Mutating a minibinder against a Gloeobacter dioxygenase

The target is a 2OG-Fe dioxygenase family protein from Gloeobacter.

Target sequence: MEQLFTLQRLELDVSQIRAYFASLPADQYTPGGYRTRRFDRFQLSAAGLIKLPHHTFFQSSDYNAKLGGIVRSYQPLEEALANLPSFQELLVTFARLSGLTARAIEIGAHQLEISCSEGHEGYPAPEGVHQDGFQVIGIYVVGIDNLQGGETLLYREKQGRPILRWTLNPGELLVINDRELFHYTSPIRVQQPGRGVRDAFVFTAIGVEEQSERIDSAA

Starting binder: MDAKEKLIAAGYLDDDDNIIFLKKNYRDRGEKETLLSLEYEKDGDEDIYRAKVKFSDDDDDDDDEVYILFVLDDDGELISLKFIKE

A model of the two together, with the target as the first chain:
């Protein structure tokens, strides 16, 4: 894979998808009250897109010193969202833009709302500049209300200068080679007094191989 | 208009061959970008630009060459931006 990243404006109806952000539960693994989330796993192959039965997430401690090495259990996506044609088209589009050529692609879909208020910032990437430990990452912004910040930065080297600095608008998908680039999203704060929110999906992708990579079965 | 003139008019290239969003992305402290080539193709209502760009510190060689694909709509707004490493 020689692709570094792709930024793509999609023609999907974000308002239909955004309706599903109204009732997200708190992220039990992140204190501070600014993050709510749901998570599900999918597999895409020549046979189509299927939702996998387990909604647990594992990340090596090499990539997350605080939460890596444990299995995290999140509430799944609402069934109506998982079956929504525009959402399924988003997953297929992400997989296509990933450039992965494996026979099957496993996609993690994190549905995230980050909030802020006067004097209280929200942190989309509290760990700083990082990689997630997958082959490809996607960031799709669904909605932005009353906020500043939330700028995504991509780096070829963790301590280097960014090659991209971009505040994703609703409807934009950023697809990142997670083996070549590091990424960061800056804190959000309110534009005016009140509540600010950033509604987004974070996708992860990895090719399914027939060999020993299937040892990670903690779910 | 040729490819440079179109990108300048759309606000993605300046008169010194700097790709403007790259200038916005760097604090210029010793890293330079050099436009090596630029090709243009119209595909329906989309304007497609293929740029080859070298990123270097003053005396460094060309390990940091990337291909940049821009796709703009009829209003000059960005539809797609892709960076590719050889």
């Amino acid at each position: 894979m020689e692709q570094l990243f792709t930024l793509q404006r999609l023609e999907l109806d974000v308002s239909q998808i955004r309706a599903y952000f109204a009732s997200l539960p708190a992220d039990q693994y992140t204190p501070g009250g600014y993050r709510t989330r749901r998570f599900d796993r999918f597999q895409l192959s020549a046979a189509g897109l299927i939702k996998l039965p387990h909604h647990t997430f594992f990340q090596s401690s090499d990539y997350n010193a605080k939460l890596g090495g444990i299995v995290r259990s999140y509430q799944p996506l609402e069934e109506a969202l998982a079956n929504l044609p525009s959402f399924q088209e988003l997953l297929v589009t992400f997989a296509r833009l990933s450039g992965l050529t494996a026979r099957a692609i496993e996609i993690g879909a994190h549905q995230l709302e980050i909030s802020c208020s006067e004097g209280h910032e929200g942190y989309p990437a509290p760990e700083g500049v990082h990689q997630d430990g997958f082959q490809v990452i996607g960031i799709y912004v669904v909605g932005i209300d009353n906020l500043q910040g939330g700028e995504t930065l991509l780096y070829r080297e963790k301590q280097g200068r960014p090659i991209l600095r971009w505040t994703l608008n609703p409807g934009e998908l950023l697809v990142i080679n997670d083996r070549e680039l590091f990424h960061y999203t800056s804190p959000i704060r309110v534009q005016q007094p009140g509540r600010g929110v950033r509604d987004a999906f974070v996708f992860t992708a990895i090719g399914v191989e027939e060999q020993s990579e299937r040892i990670d079965s903690a779910a | 208009m040729d490819a440079k003139e179109k990108l300048i008019a759309a606000g993605y290239l300046d008169d010194d061959d700097n790709i403007i969003f790259l200038k916005k992305n760097y604090r210029d402290r010793g890293e330079k970008e050099t436009l090596l080539s630029l090709e243009y193709e119209k595909d329906g209502d989309e304007d497609i630009y293929r740029a080859k760009v070298k990123f270097s510190d003053d005396d460094d060689d060309d390990d940091d060459e990337v291909y940049i694909l821009f796709v703009l709509d009829d209003d000059g707004e960005l539809i797609s931006l892709k960076f590719i490493k050889e």

All structures and outcomes here are computed predictions, untested in the lab.

1. The first candidate is R27Y/D28Q/D73W. In the starting binder, our first parent, Arg27 and Asp28 graze target Arg161, while Asp73 forms a salt bridge with target Arg9. The candidate scores below the parent. Trp73 only brushes Arg9, and losing that charge pair may be the cost, although binder Glu77 picks up the arginine.

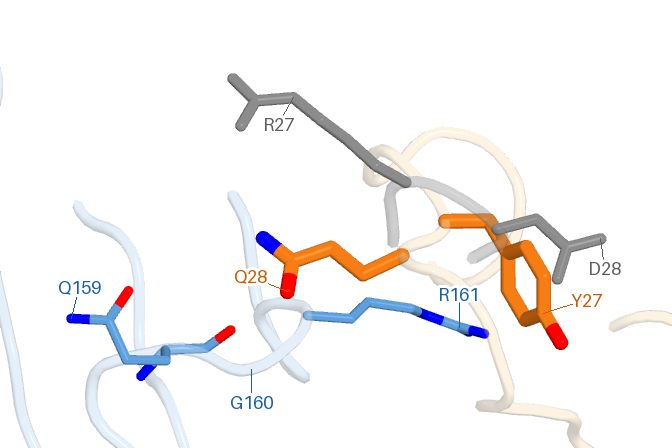
R27Y/D28Q near target Gln159, Gly160 and Arg161, with the old binder overlaid on the new pose, old side chains gray, new ones orange and target residues blue. In every panel, a dashed line is a polar contact in that particular model; the description keeps to bonds found in a majority of the models.

2. N25V/S80D/K85L changes loop residue Asn25, which skims target residues 162–165, and the binder's last strand, where Ser80 hydrogen-bonds to target Gln8 and Lys85 meets target Glu2, Leu4 and Glu180. It scores far below the parent. No reliable pose emerges, so contacts cannot show which mutation is responsible.

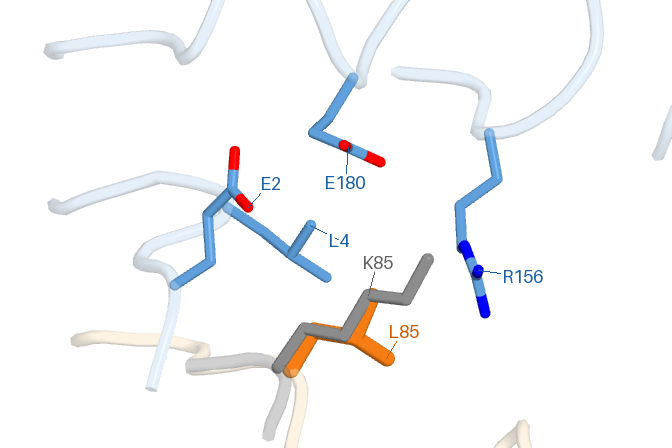
K85L with target Glu2, Leu4, Arg156 and Glu180.

3. E31Y/L81Y replaces Glu31, salt-bridged to target Arg156, and Leu81, which rests on target Phe5 and pairs backbones with target Leu7. This lands far below the parent. Tyr31 trades the bridge for contact with target Arg161. Tyr81 keeps its contacts, but binder Leu78 leaves target Trp166. Lost charge pairing and crowding are both plausible causes.

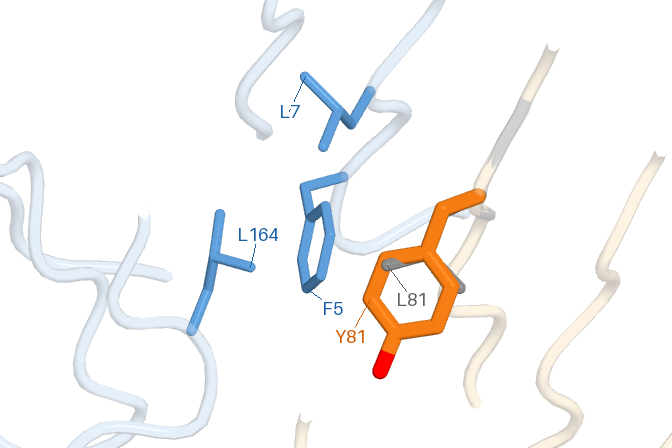
L81Y beside target Phe5, Leu7 and Leu164.

4. F21L/E33Y alters a loop residue and a second-strand residue, neither in steady contact with the target. The candidate scores above the parent and replaces it. The pose shifts: Leu21 skims target residues 163–166, while Tyr33 lies against target Ile163 and hydrogen-bonds to its backbone. Binder Leu22 also reaches target Arg165. Broader coverage of this strand probably helps.

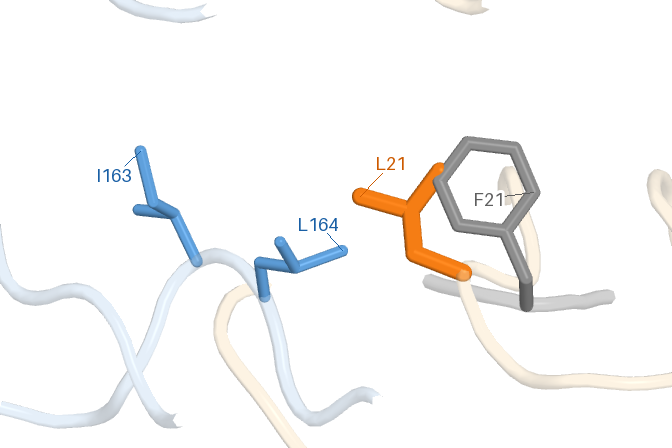
F21L near target Ile163 and Leu164.

5. L81I/F83L/K85L changes last-strand side chains resting on target Phe5 and Leu7 (Leu81), Phe5 (Phe83) and Leu4 (Lys85). It scores above the parent and is carried forward. The strand pairing holds, Ile81 adds target Trp166, Leu83 adds Leu4, and binder Leu21 gains a backbone hydrogen bond with target Arg165. The branched side chains may fit this hydrophobic patch better, though no mutation is isolated.

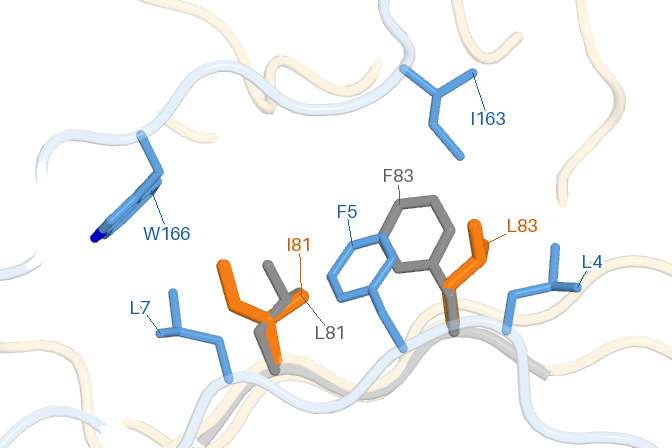
L81I/F83L among target Leu4, Phe5, Leu7, Ile163 and Trp166.

6. In G30S/L83N, the old Gly30 grazes target Arg161 and Pro162, and Leu83 covers target Leu4 and Phe5. The result falls below the parent. Both replacements keep those contacts, but binder Tyr33 loses its hydrogen bond to target Ile163. A polar amide at 83 likely suits its oily neighbors poorly.

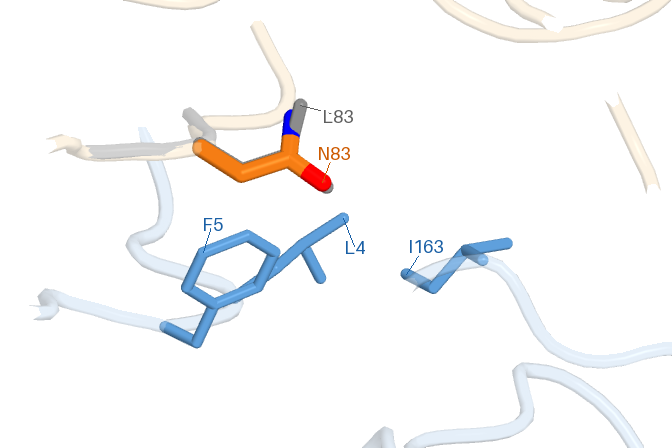
L83N with target Leu4, Phe5 and Ile163.

7. R29Y/I81R swaps Arg29, loosely touching target Arg161 and Pro162, and Ile81, nestled among target Phe5, Leu7 and Trp166. It scores far below the parent, with no dependable pose. Putting a charge into that hydrophobic cluster is the likeliest problem.

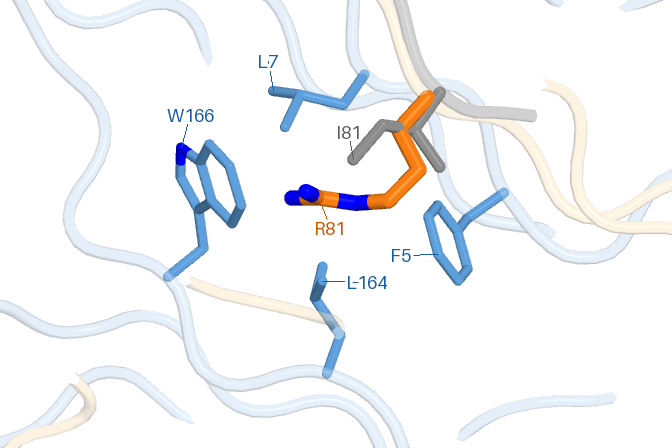
I81R overlaid on the parent's pose, with target Phe5, Leu7, Leu164 and Trp166.

8. L21F/D58V/I81Q changes the same Ile81, plus Leu21, backbone-bonded to target Arg165, and Asp58, salt-bridged to target Arg156. The candidate comes in far below the parent. In a shifted pose, Phe21 moves onto target Phe5, Val58 has no steady partner and Gln81 loses its backbone pairing. Removing the hydrophobic anchor at 81 may let the binder slide.

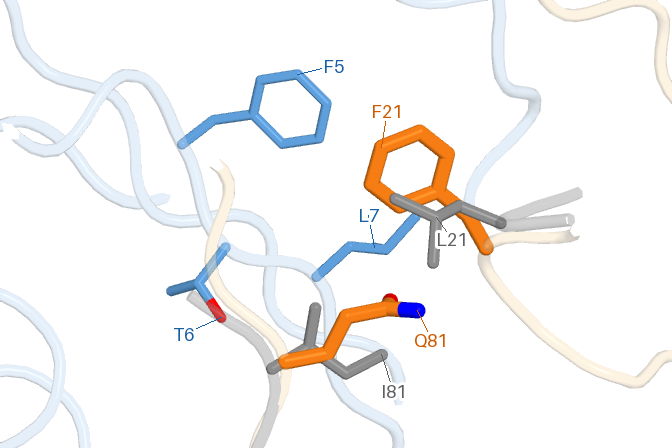
L21F/I81Q near target Phe5, Thr6 and Leu7, with the old binder overlaid on the new pose.

9. L78I/E86K alters Leu78, which touches target Leu7 and Trp166 and bonds through its backbone to target Arg9, and terminal Glu86, against target Met1. It scores about level with the parent, which stays. Both new residues make only glancing contact, suggesting that the old contacts are dispensable.

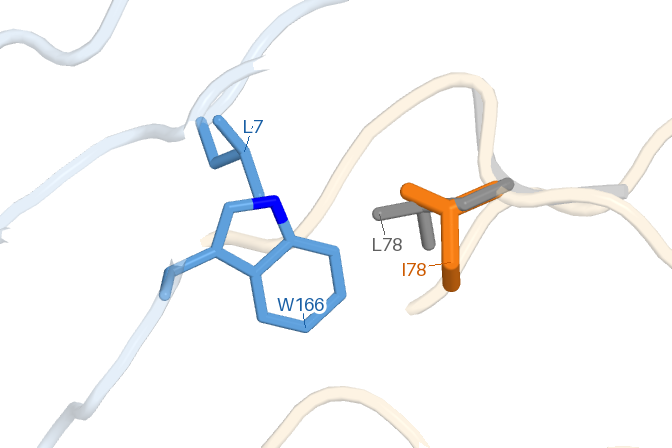
L78I beside target Leu7 and Trp166.

10. F55R/E86M replaces third-strand Phe55, lying against target Arg156 and Ile163, and Glu86, against target Met1. The score hardly moves, and the parent is kept. Met86 preserves its contact, while Arg55 sits near the like-charged Arg156. New contacts from binder Tyr26 to target Leu153 and Pro162 may offset the repulsion.

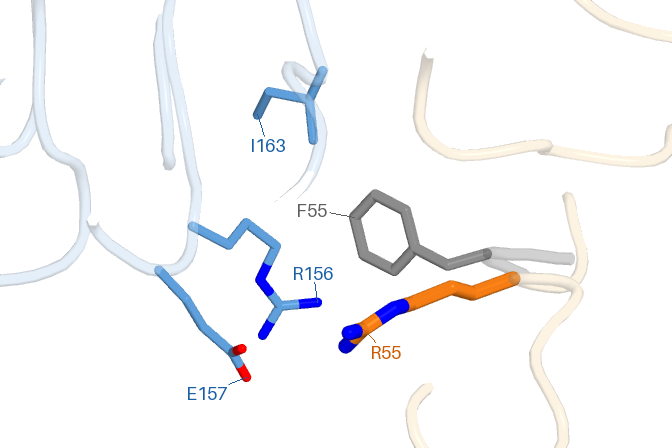
F55R with target Arg156, Glu157 and Ile163.

11. E77Y/E86K removes acids that brush target Arg9 and lean on target Met1, respectively. The candidate roughly ties with the parent and is set aside. The contacts are unchanged, so these peripheral charges seem to matter little.

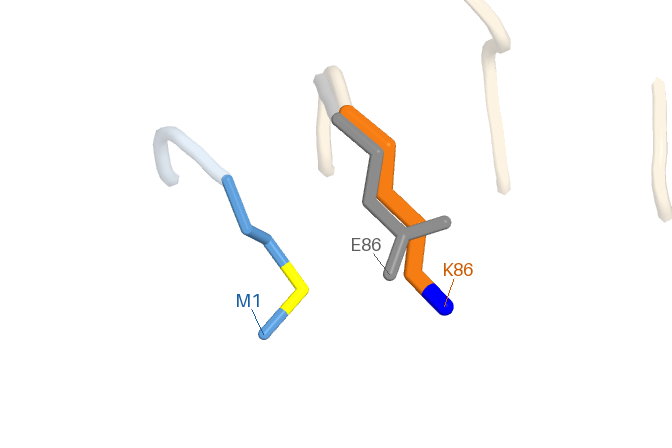
E86K next to target Met1.

12. G30F/L85W enlarges Gly30, near target Arg161 and Pro162, and Leu85, which pairs backbones with target Glu2 and touches target Leu4. It scores below the parent. Those contacts persist, but binder Leu22 and Tyr26 lose target Leu164 and Arg165, respectively. The added bulk may unsettle their loop.

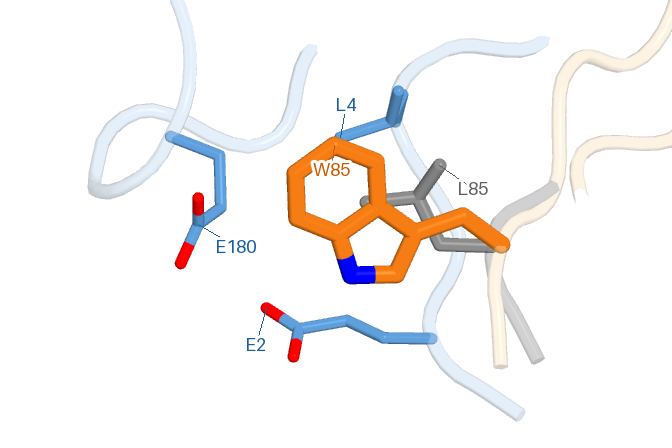
L85W with target Glu2, Leu4 and Glu180.

13. L22F/D58E/D73Y changes Leu22, against target Leu164 and Arg165, and the aspartates bridging to target Arg156 and Arg9. This one ends up below the parent. Phe22 keeps its partners, but binder Leu21 and Glu31 lose their backbone bonds to the target, and both salt bridges pass to other binder acids. Either disturbance could explain the drop.

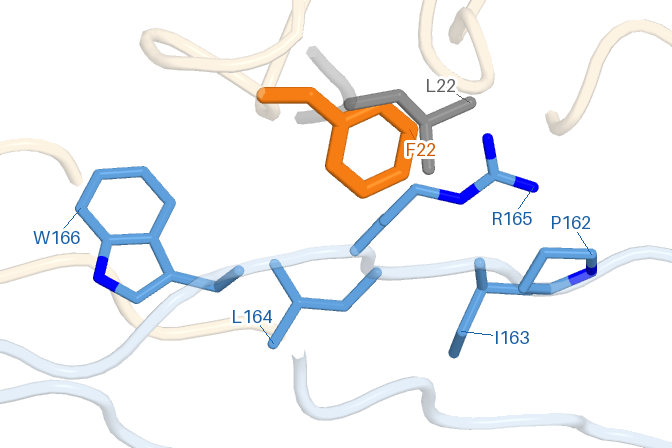
L22F along target Pro162, Ile163, Leu164, Arg165 and Trp166.

14. D73W/L83F replaces Asp73, paired with target Arg9, and Leu83, on target Leu4 and Phe5. The candidate scores below the parent. Phe83 adds target Ile163, but Trp73 finds no steady contact and binder Leu78 loses its bond to Arg9. Although binder Glu77 steps in again, it may be an imperfect substitute for Asp73.

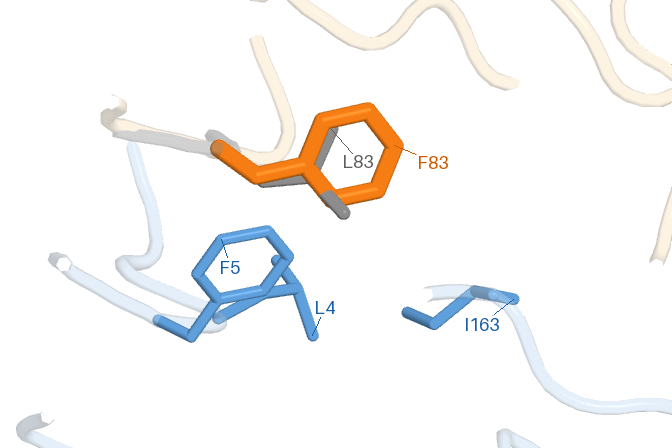
L83F among target Leu4, Phe5 and Ile163.

15. Y33H/K82S shrinks Tyr33, which touches and hydrogen-bonds to target Ile163, and Lys82, which lies on target Thr6. It scores about even with the parent and is not adopted. His33 keeps the contact without the bond, while Ser82 gains a hydrogen bond to Thr6, perhaps a fair exchange.

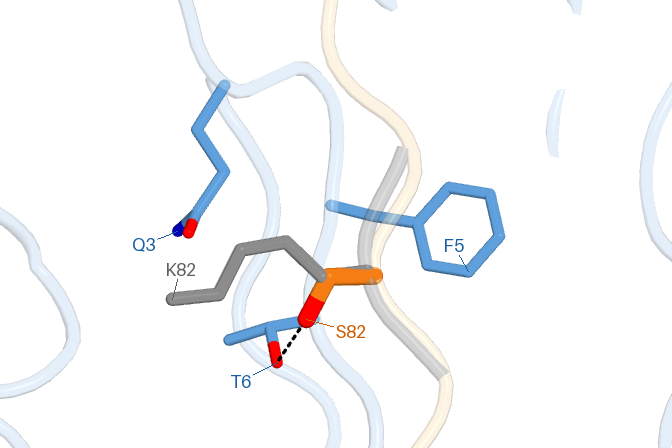
K82S near target Gln3, Phe5 and Thr6.

16. K82R/L85N changes Lys82, on target Thr6, and Leu85, beside target Glu2 and Leu4. The candidate scores above the parent and takes its place. Both positions keep their contacts, Arg82 adds a hydrogen bond to target Gln3, and binder Gly30 bonds through its backbone to target Arg161. Arginine's reach may help, though Asn85 could also suit the strand's end.

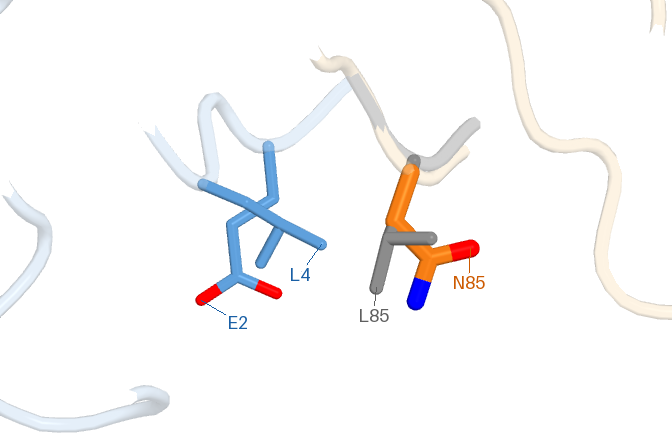
L85N with target Glu2 and Leu4.

17. L22K/R82Q replaces Leu22, against target Pro162, Leu164 and Arg165, and Arg82, spanning target Gln3 and Thr6. It falls below the parent. Gln82 hydrogen-bonds to both partners, but Lys22 merely grazes target Trp166, and binder Leu21 and Tyr26 let go of Arg165. The loop probably needs a hydrophobic residue at 22.

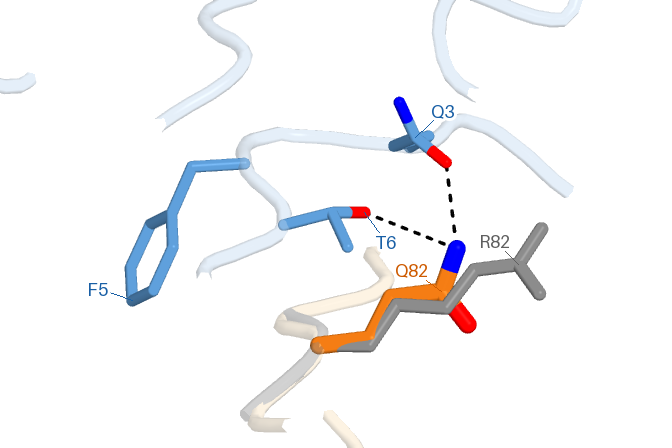
R82Q beside target Gln3, Phe5 and Thr6.

18. E31Y/R82Q again changes Arg82, along with Glu31, which bridges to target Arg156 and contacts target Pro162 and Ile163. The score is below the parent's. Gln82 bonds to target Gln3 and Thr6, and Tyr31 lies against target Arg156, Arg161 and Ile163. Binder positions 31 and 58 lose their bridges to Arg156, which binder Asp64 may only partly replace, though R82Q could share the blame.

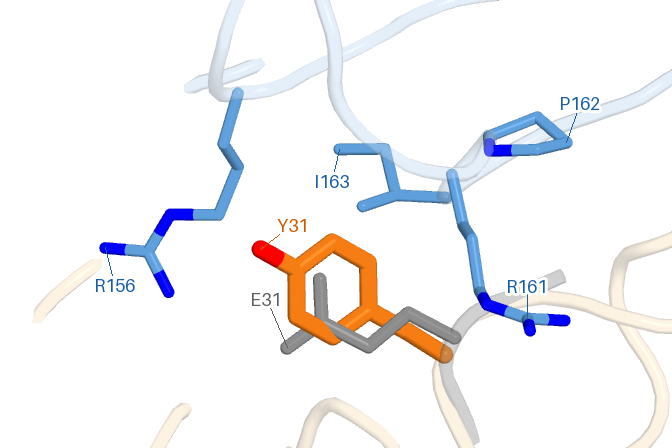
E31Y with target Arg156, Arg161, Pro162 and Ile163.

The best design is candidate 16, which carries F21L/E33Y/L81I/K82R/F83L/K85N. It scores far above the start, with a confidently predicted interface.

Final binder: MDAKEKLIAAGYLDDDDNIILLKKNYRDRGEKYTLLSLEYEKDGDEDIYRAKVKFSDDDDDDDDEVYILFVLDDDGELISIRLINE

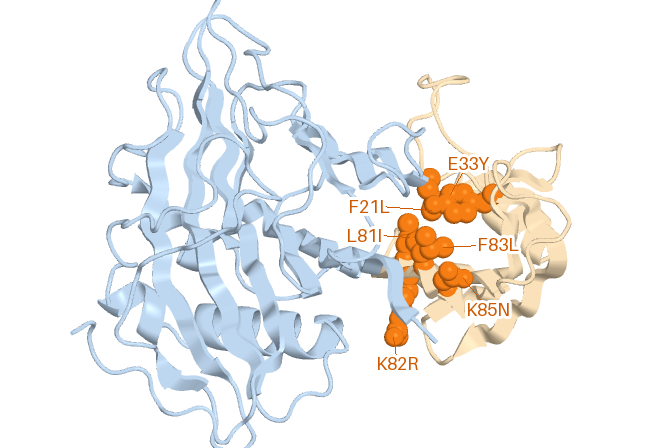
The final complex, with the target pale blue, the binder pale orange and side chains that differ from the start as orange spheres.

The predictions favor a binder strand, residues 79–85, that pairs backbones with target residues 2–9. Branched hydrophobic side chains, Ile81 and Leu83, suit the patch formed by target Leu4, Phe5, Leu7 and Trp166. Between them, binder Arg82 offers a long hydrogen-bond donor to target Gln3, while position 85 accepts a small polar residue.

Along target residues 162–166, they favor binder leucines at 21 and 22 and a ring such as tyrosine at 33. Binder acids complement the flanking target arginines: Glu31 and Asp58 for Arg156, and Asp73 for Arg9. Binder positions 55, 77, 78 and 86 appear more tolerant.

Because mutations always come in groups, these preferences are inferences. They argue against charged, polar or bulky aromatic residues at binder position 81, asparagine at 83, lysine at 22, and aromatics in place of the acids at 31 and 73.